Changing a minibinder against a Eubacteriales head decoration protein

Target, head decoration protein from Eubacteriales: MSKRLDENLGTVGYDGLIVTNEPVADVVTVTLAASQGVLARGTVITGTAGGEMSAAAAALAATKAVYILADETDTGTGAAVTATAYRTGHFARNKLSTDGSYTLVAADEEIMRNAGILLSDALDY

Starting binder: HRHERKKRIRKKIKRARQQIRNFRIMIRDARQKIKAVKKELKKGGDKEKYKKKLKMYQKQLKRKLAEKKHFEKILKKLKRELRA

Backbone model:
Amino acid sequence: MSKRLDENLGTVGYDGLIVTNEPVADVVTVTLAASQGVLARGTVITGTAGGEMSAAAAALAATKAVYILADETDTGTGAAVTATAYRTGHFARNKLSTDGSYTLVAADEEIMRNAGILLSDALDY
Amino acid sequence: HRHERKKRIRKKIKRARQQIRNFRIMIRDARQKIKAVKKELKKGGDKEKYKKKLKMYQKQLKRKLAEKKHFEKILKKLKRELRA
Repeated sequence: MSKRLDENLGTVGYDGLIVTNEPVADVVTVTLAASQGVLARGTVITGTAGGEMSAAAAALAATKAVYILADETDTGTGAAVTATAYRTGHFARNKLSTDGSYTLVAADEEIMRNAGILLSDALDY
Repeated sequence: HRHERKKRIRKKIKRARQQIRNFRIMIRDARQKIKAVKKELKKGGDKEKYKKKLKMYQKQLKRKLAEKKHFEKILKKLKRELRA
């Protein structure tokens, strides 16, 4: 029996956050507000464009920037920190996080889609 | 149509190359962070803090290398499909 083509057997060590490269997950440097603890890779972050980003704690606003945090980042207790984030991409819905108190809803996903961030469900392993 | 199939495959190749480039940038940045932490460890400061950071950055680098390799395999497969 041959391997199924829908299995990504070349992804040993791959965490599954990026589902496909359609669209490409473009990377940028962003600034994170301090005092948010350690933010996980896959955290939905948002804020005024060019300003400090925070983990989503409420419904996203269409007028604000949104990104997916690319790497676990300790925001410390002092000055804002820089971090790598995805501004576009195709991500597994179940690998995303917020500030821990908010759950993304369909309206948030539409704002993300308009920003170039597509979500889909990952298959169970 | 064969023409439309090849056009679609070429578009996928372009995306895979761009994704691989993005991973190259992130790998470079991760290696720079690892180098910086190793420098701090040699200074003999807060060793437990920097050992934790080193392990974190090495794990991040390993993931990025695996993700890049994944898309390199996709690119290779797409190039074969284009020639078929």

All structures and binding effects described here are computed predictions, and none has been measured.

1. Q: Good or bad for predicted binding: Ala16Asn + Met56Ala + Gln60Trp in the starting binder? A: Very bad, and the start remains the current lead. In the lead, Ala16 (first helix) and Met56 (second helix) only graze the target, but Gln60 rests on target Asp71 and hydrogen-bonds to the backbone of target Glu72. Bulky tryptophan may not fit there, though the mutant has no reliable pose to confirm this.

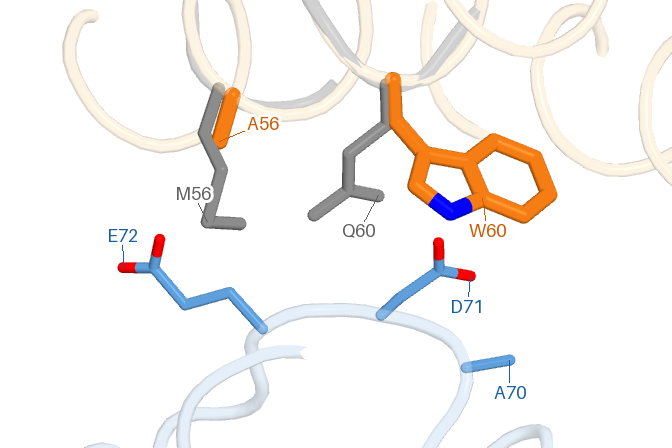
Gln60Trp and Met56Ala laid onto the earlier pose near target Ala70, Asp71 and Glu72, with old side chains gray, new ones orange and target residues blue. Only one of the repeated predictions is pictured each time, with dashes for its possible hydrogen bonds; the discussion ignores those that don't recur across predictions.

2. Q: Does Arg63Glu compromise predicted binding relative to the current lead? A: No, it is a large improvement and becomes the lead. On the second helix, Arg63 forms salt bridges with target Asp15 and Asp71 but presses against the positive target Arg41. Glu63 contacts target Val12, and binder Lys59 gains a salt bridge to target Glu72. Relief from repulsion by Arg41 plausibly outweighs placing an acid near both aspartates.

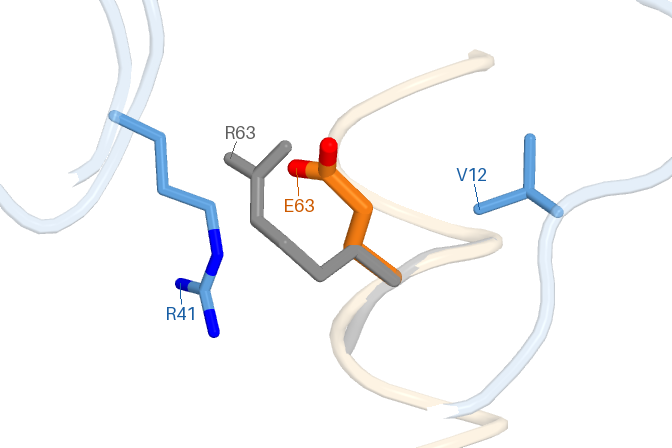
Arg63Glu near target Val12 and Arg41, with the old binder laid onto the new pose.

3. Q: Determine whether predicted binding rises after Gln60Lys + Glu67Lys + Phe71Trp. A: No, it falls, and the lead stays. The binder docks differently, and all three second-helix positions lose their partners. Lys60 gives up the backbone hydrogen bond to target Glu72, Lys67 cannot form glutamate's salt bridge with target Arg41, and Trp71 leaves target Ile18 and Thr20 for Glu7. Any of these could be responsible.

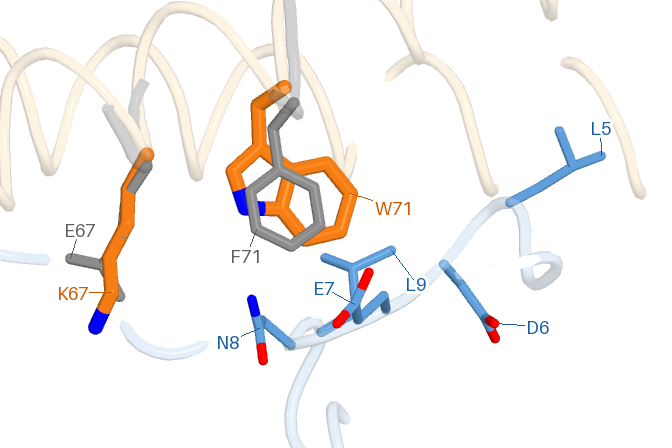
Phe71Trp and Glu67Lys with target Leu5 through Leu9, the old binder laid onto the new pose.

4. Q: Is Lys35Arg + Glu63His + His70Phe predicted to be good or bad for binding? A: Very bad, so the mutant is dropped. Position 35, on the first helix, makes no lasting contact either way. His63 trades target Val12 for Arg41, and Phe70, on the second helix, lies against target Tyr14 as histidine did. These modest differences do not explain so large a fall.

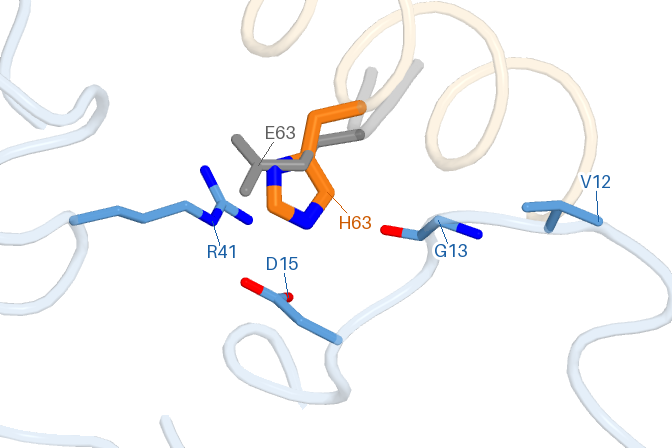
Glu63His with target Val12, Gly13, Asp15 and Arg41.

5. Q: Does Gln58Tyr + Gln60His + Ala66His compromise modelled binding? A: Yes, it does, and the lead is unchanged. Along the second helix, position 58 loses target Leu9 and position 66 loses target Gly13. His60 still touches target Asp71 and Glu72, but without the backbone hydrogen bond. The pose shifts, perhaps because rings fit poorly where slimmer side chains lay.

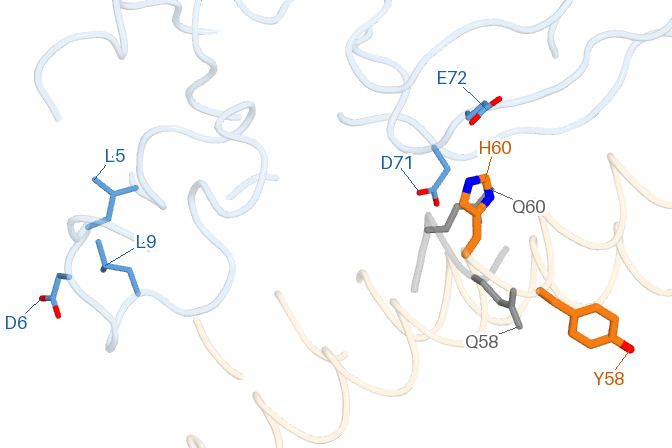
Gln60His and Gln58Tyr with target Leu9, Asp71 and Glu72.

6. Q: Determine whether computed binding rises after Ala16Ser + Lys64Glu + Glu67Leu. A: No, it falls steeply, and the mutant is set aside. In the lead, binder Lys64 pairs with target Asp71 and binder Glu67 with target Arg41. Both salt bridges vanish in a different pose, where Glu64 has no steady partner, Leu67 meets target Tyr14 and Ile18, and Ser16 brushes target Tyr125. Losing the complementary charges is a likely cause.

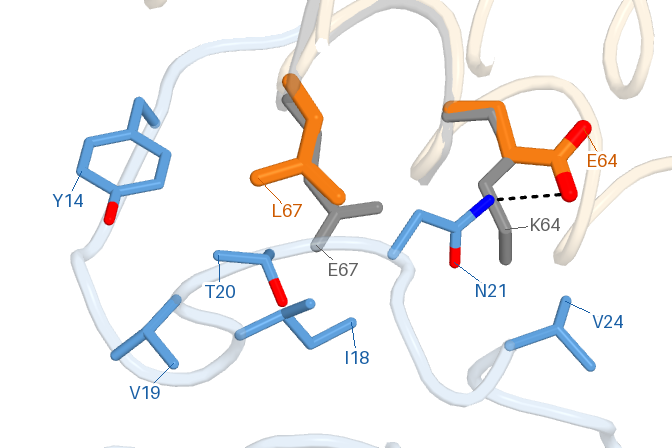
Glu67Leu and Lys64Glu with target Tyr14 and Ile18 among others, the old binder laid onto the new pose.

7. Q: Good or bad for expected binding: Asn22Ile + Gln60Asn + Glu63His? A: Good, and this is the new lead. On the first helix, Ile22 gives up a hydrogen bond to the backbone of target Ala25 but covers target Asp26 and Val27, a strand surface that may suit a branched hydrophobic group. Asn60 keeps glutamine's backbone hydrogen bond. His63 sits against target Asp15 and Arg41, and binder Glu67 gains a hydrogen bond to target Tyr86. Since His63 also appears in mutant 4, the credit cannot simply go to it.

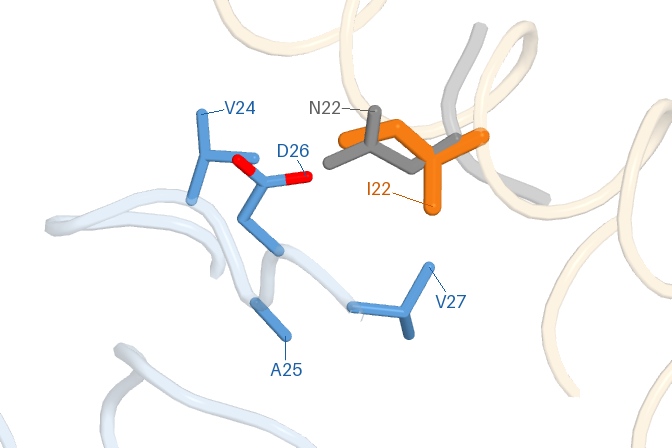
Asn22Ile beside target Val24, Ala25, Asp26 and Val27.

8. Q: Does Met56Lys + Lys64Glu + Phe71Ile compromise predicted binding? A: Yes, severely, so the lead holds. No trustworthy pose emerges. In the lead, Met56 lies along target Glu72, Thr73 and Asp74, Lys64 pairs with target Asp71, and Phe71 spans target Tyr14, Ile18, Thr20 and Asn21. An acid facing Asp71 and the loss of a broad ring could each contribute.

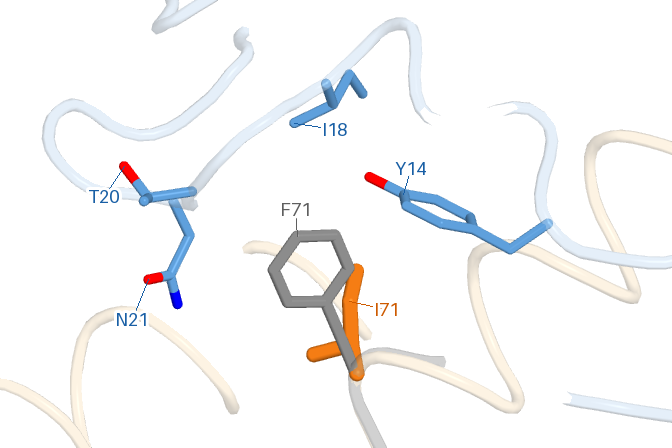
Phe71Ile laid onto the earlier pose beside target Tyr14, Ile18, Thr20 and Asn21.

9. Q: Determine whether modelled binding rises after His63Arg. A: No, it drops sharply, and histidine stays. Arginine keeps the same neighbors and adds a salt bridge to target Asp15, but brings positive charge back beside target Arg41. Binder Glu67 also loses its hydrogen bond to target Tyr86. Together with mutant 2, this single change suggests that crowding Arg41 with another arginine costs more than the bridge returns.

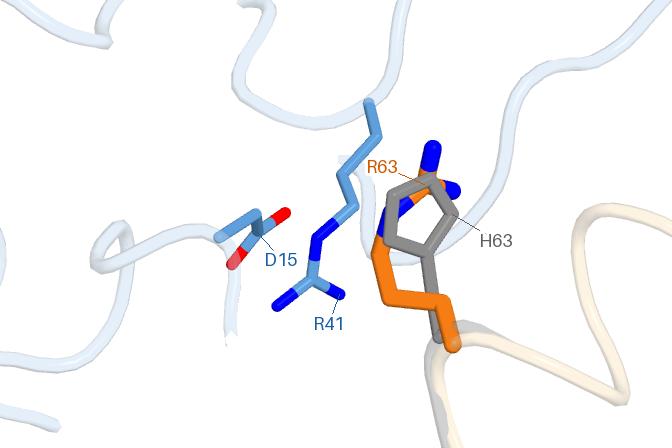
His63Arg with target Asp15 and Arg41.

10. Q: Good or bad for predicted binding: Asp29Ala + Lys64His + His70Phe? A: Neither good nor bad, and the lead is kept. Position 29, on the first helix, stays clear of the target. His64 replaces the salt bridge to target Asp71 with a hydrogen bond, and Phe70 keeps contact with target Tyr14. Position 64 apparently does not need a full positive charge.

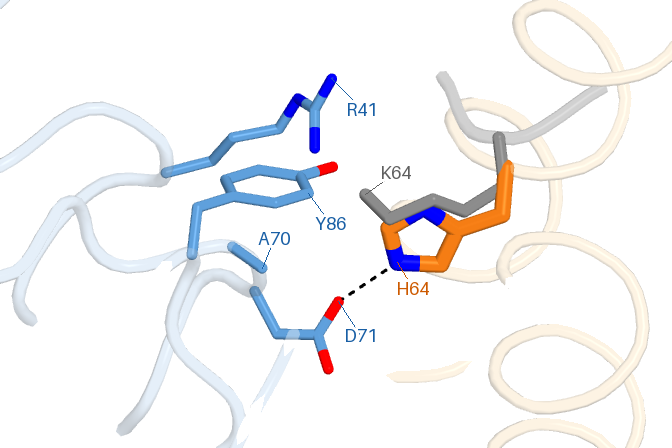
Lys64His with target Arg41, Ala70, Asp71 and Tyr86.

11. Q: Does Arg15Ser + Lys59Met + Lys64Tyr compromise expected binding? A: Yes, and the mutant is not kept. On the first helix, Ser15 hydrogen-bonds to target Asn21 but forfeits arginine's salt bridge to target Glu22 and contact with target Val24. Met59 leaves target Glu72 for Val12, while Tyr64 hydrogen-bonds to target Asp71. Each change removes a positive partner from a target acid, which together may be too costly.

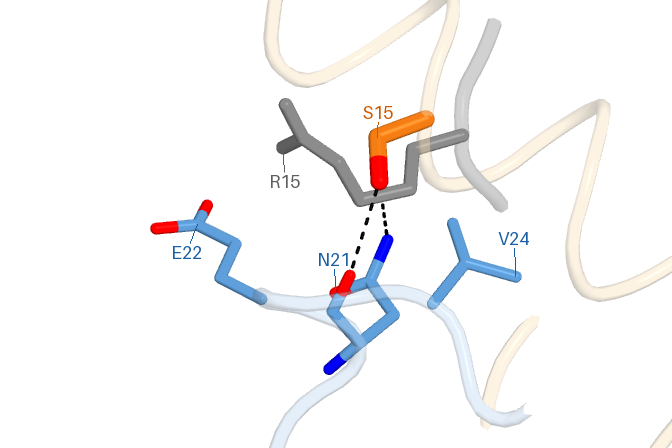
Arg15Ser with target Asn21, Glu22 and Val24.

12. Q: Determine whether predicted binding rises after Lys73Arg. A: No, it stays about flat, and the lead stands. Late in the second helix, Lys73 hardly reaches target Leu5, and arginine finds no lasting partner. Keeping the same charge at the interface's edge seems to matter little.

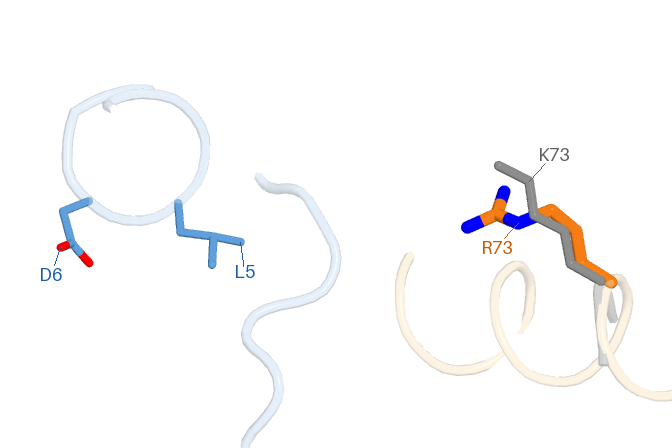
Lys73Arg near target Leu5 and Asp6.

13. Q: Is Glu67Lys + Lys69Pro + Lys73Gln good or bad for computed binding? A: Very bad, with no dependable pose, so the lead remains. Lys69 and Lys73 have little hold on the target, but Glu67 engages target Tyr14, Arg41 and Tyr86. Lysine there would be expected to repel Arg41, and proline at 69 may disrupt the second helix. Their effects cannot be separated.

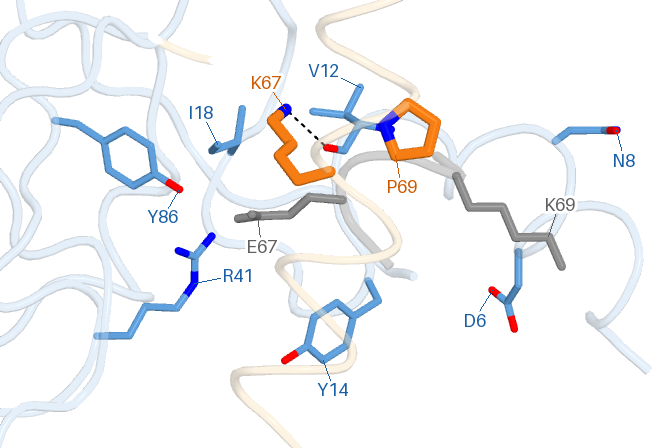
Glu67Lys and Lys69Pro with target Tyr14, Arg41 and Tyr86 among others.

14. Q: Does Ala16Thr compromise modelled binding? A: No, it roughly matches the lead and is not adopted. Alanine only skims target Asn21, whereas threonine hydrogen-bonds to it. Such a bond may gain little over the same groups bonding to water.

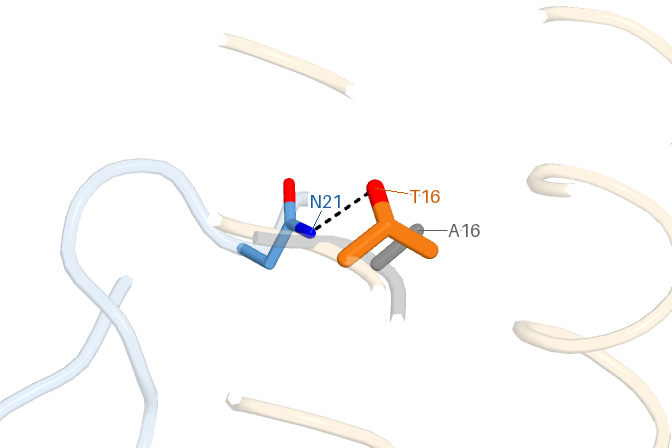
Ala16Thr beside target Asn21.

15. Q: Determine whether expected binding rises after His70Phe. A: No, it stays about level, so the lead keeps histidine. Either ring rests on target Tyr14, suggesting that this contact needs nothing from histidine's polar atoms.

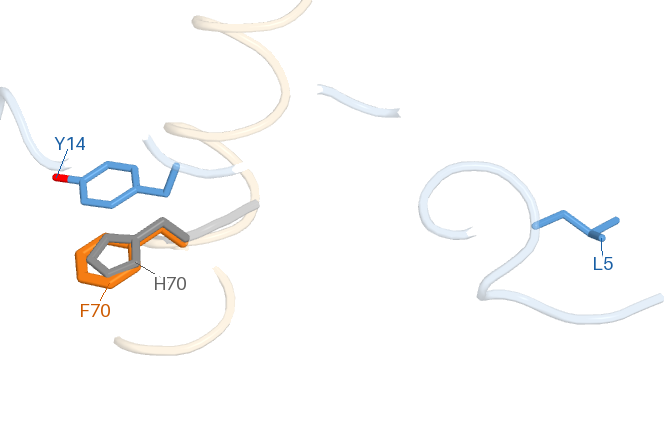
His70Phe with target Leu5 and Tyr14.

16. Q: Good or bad for predicted binding: Gln18Tyr + His63Glu + Phe71Leu? A: Very bad, and the lead is retained. The binder takes another pose. On the first helix, Tyr18 reaches beyond glutamine's partner, target Val24, to target Ile18, Thr20 and Asn21, the patch that binder Phe71 held. Leu71 only grazes target Tyr14, and Glu63 has no steady contact. Tyrosine may be taking over a site that the smaller leucine vacates.

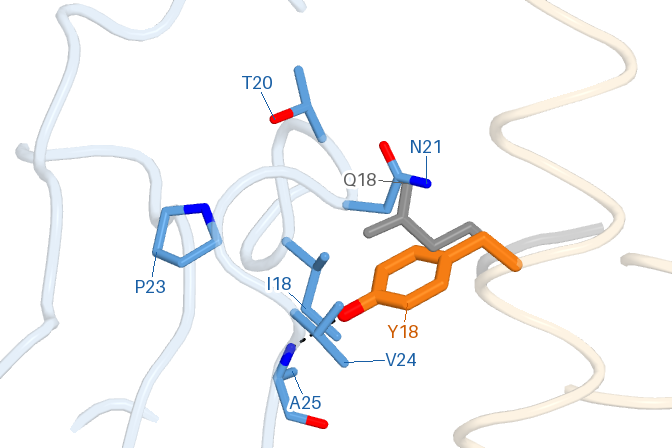
Gln18Tyr with target Ile18, Thr20, Asn21, Val24 and Ala25, the old binder laid onto the new pose.

17. Q: Does Ile22Thr + Asn60Ile + Ala66Tyr compromise computed binding? A: Yes, greatly, and the mutant is dropped. Thr22 keeps target Val27 but loses Asp26. Ile60 has no polar side chain to bond with the backbone of target Glu72. Tyr66 meets target Thr11 and Tyr14 instead of Gly13, while binder His70 loses Tyr14. As in mutant 5, a ring at 66 may be too bulky.

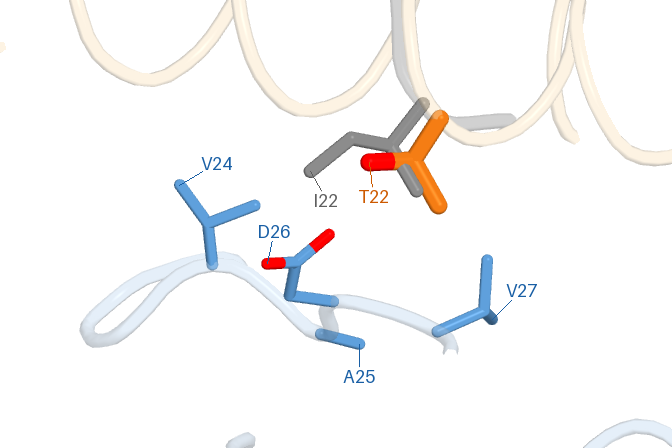
Ile22Thr beside target Val24, Ala25, Asp26 and Val27.

18. Q: Determine whether predicted binding rises after Lys64His + Glu67Asp + His70Phe. A: Yes, it rises, making this the new lead. His64 hydrogen-bonds to target Asp71 in place of lysine's salt bridge, and Phe70 stays on target Tyr14. The shorter Asp67 keeps the salt bridge to target Arg41 but loses target Tyr14 and Tyr86. Mutant 10 shares the other two changes and is neutral, which points toward Asp67, though that mutant also carries Asp29Ala. The contacts do not show why a shorter acid would help.

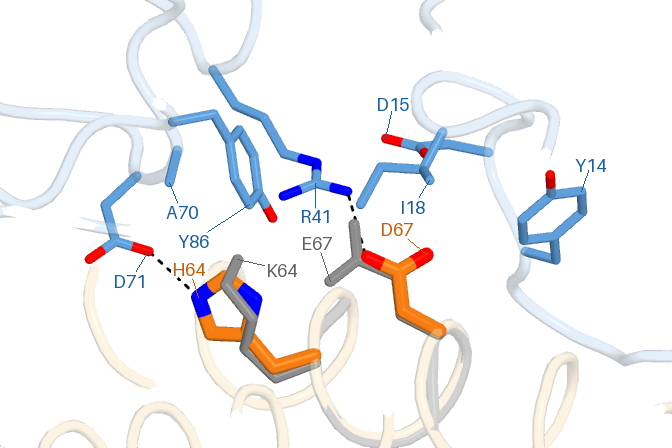
Glu67Asp and Lys64His with target Tyr14, Asp15, Arg41, Asp71 and Tyr86.

19. Q: Good or bad for modelled binding: Lys69Tyr? A: Neither, and the change is not kept. Lys69 just brushes target Thr11, while tyrosine settles against target Gly10. This peripheral loop contact appears to add little.

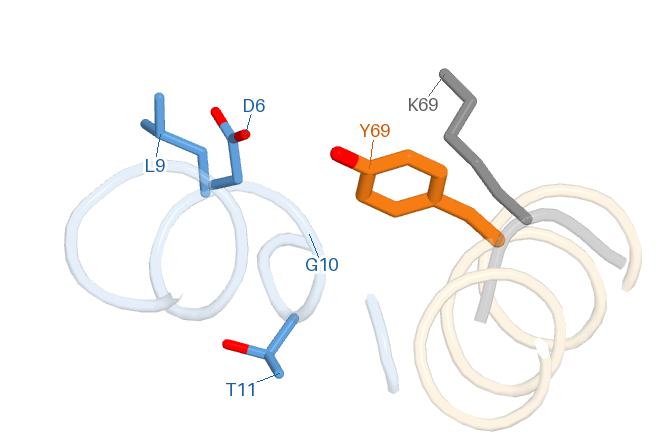
Lys69Tyr near target Asp6, Leu9, Gly10 and Thr11.

The best design is mutant 18, which has a confidently modelled interface and is predicted to bind far better than the start. It carries Asn22Ile + Gln60Asn + Arg63His + Lys64His + Glu67Asp + His70Phe.

Final binder: HRHERKKRIRKKIKRARQQIRIFRIMIRDARQKIKAVKKELKKGGDKEKYKKKLKMYQKNLKHHLADKKFFEKILKKLKRELRA

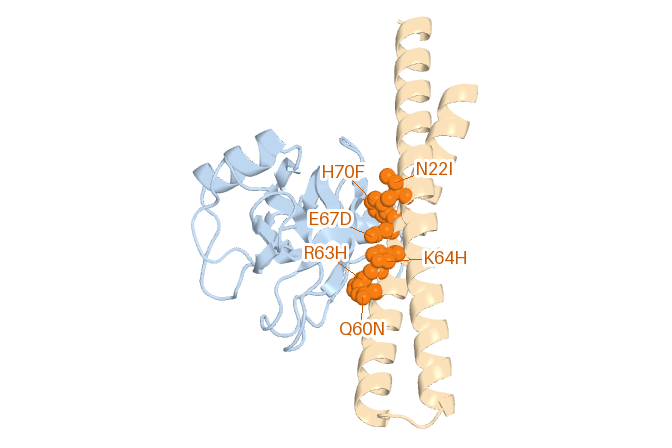
The final complex, with the target pale blue, the binder pale orange and side chains that differ from the start as orange spheres.

On the binder's second helix, the predictions favor an acid at 67 paired with target Arg41, and histidine at 63 against target Asp15 and Arg41. They favor asparagine or glutamine at 60 for the backbone of target Glu72, and histidine or lysine at 64 for target Asp71. Phe71 covers target Ile18, Thr20 and Asn21, histidine or phenylalanine at 70 meets target Tyr14, and a small Ala66 fits beside target Gly13. Binder Met56 and Lys59 engage the loop around target Glu72.

On the first helix, the favored design pairs Arg15 with target Glu22 and bonds Gln19 to the backbone of target Ala25. Its hydrophobic Ile22, Phe23 and Met26 cover target Val27, Ile18 and Tyr86, although Phe23, Met26 and Gln19 are never varied.

The predictions argue most directly against arginine at 63. They also disfavor glutamate at 64, a non-acid at 67, rings at 60 or 66, proline at 69 and replacing Phe71, though these appear only in combinations. Added edge contacts at 16 and 69 bring no clear predicted gain.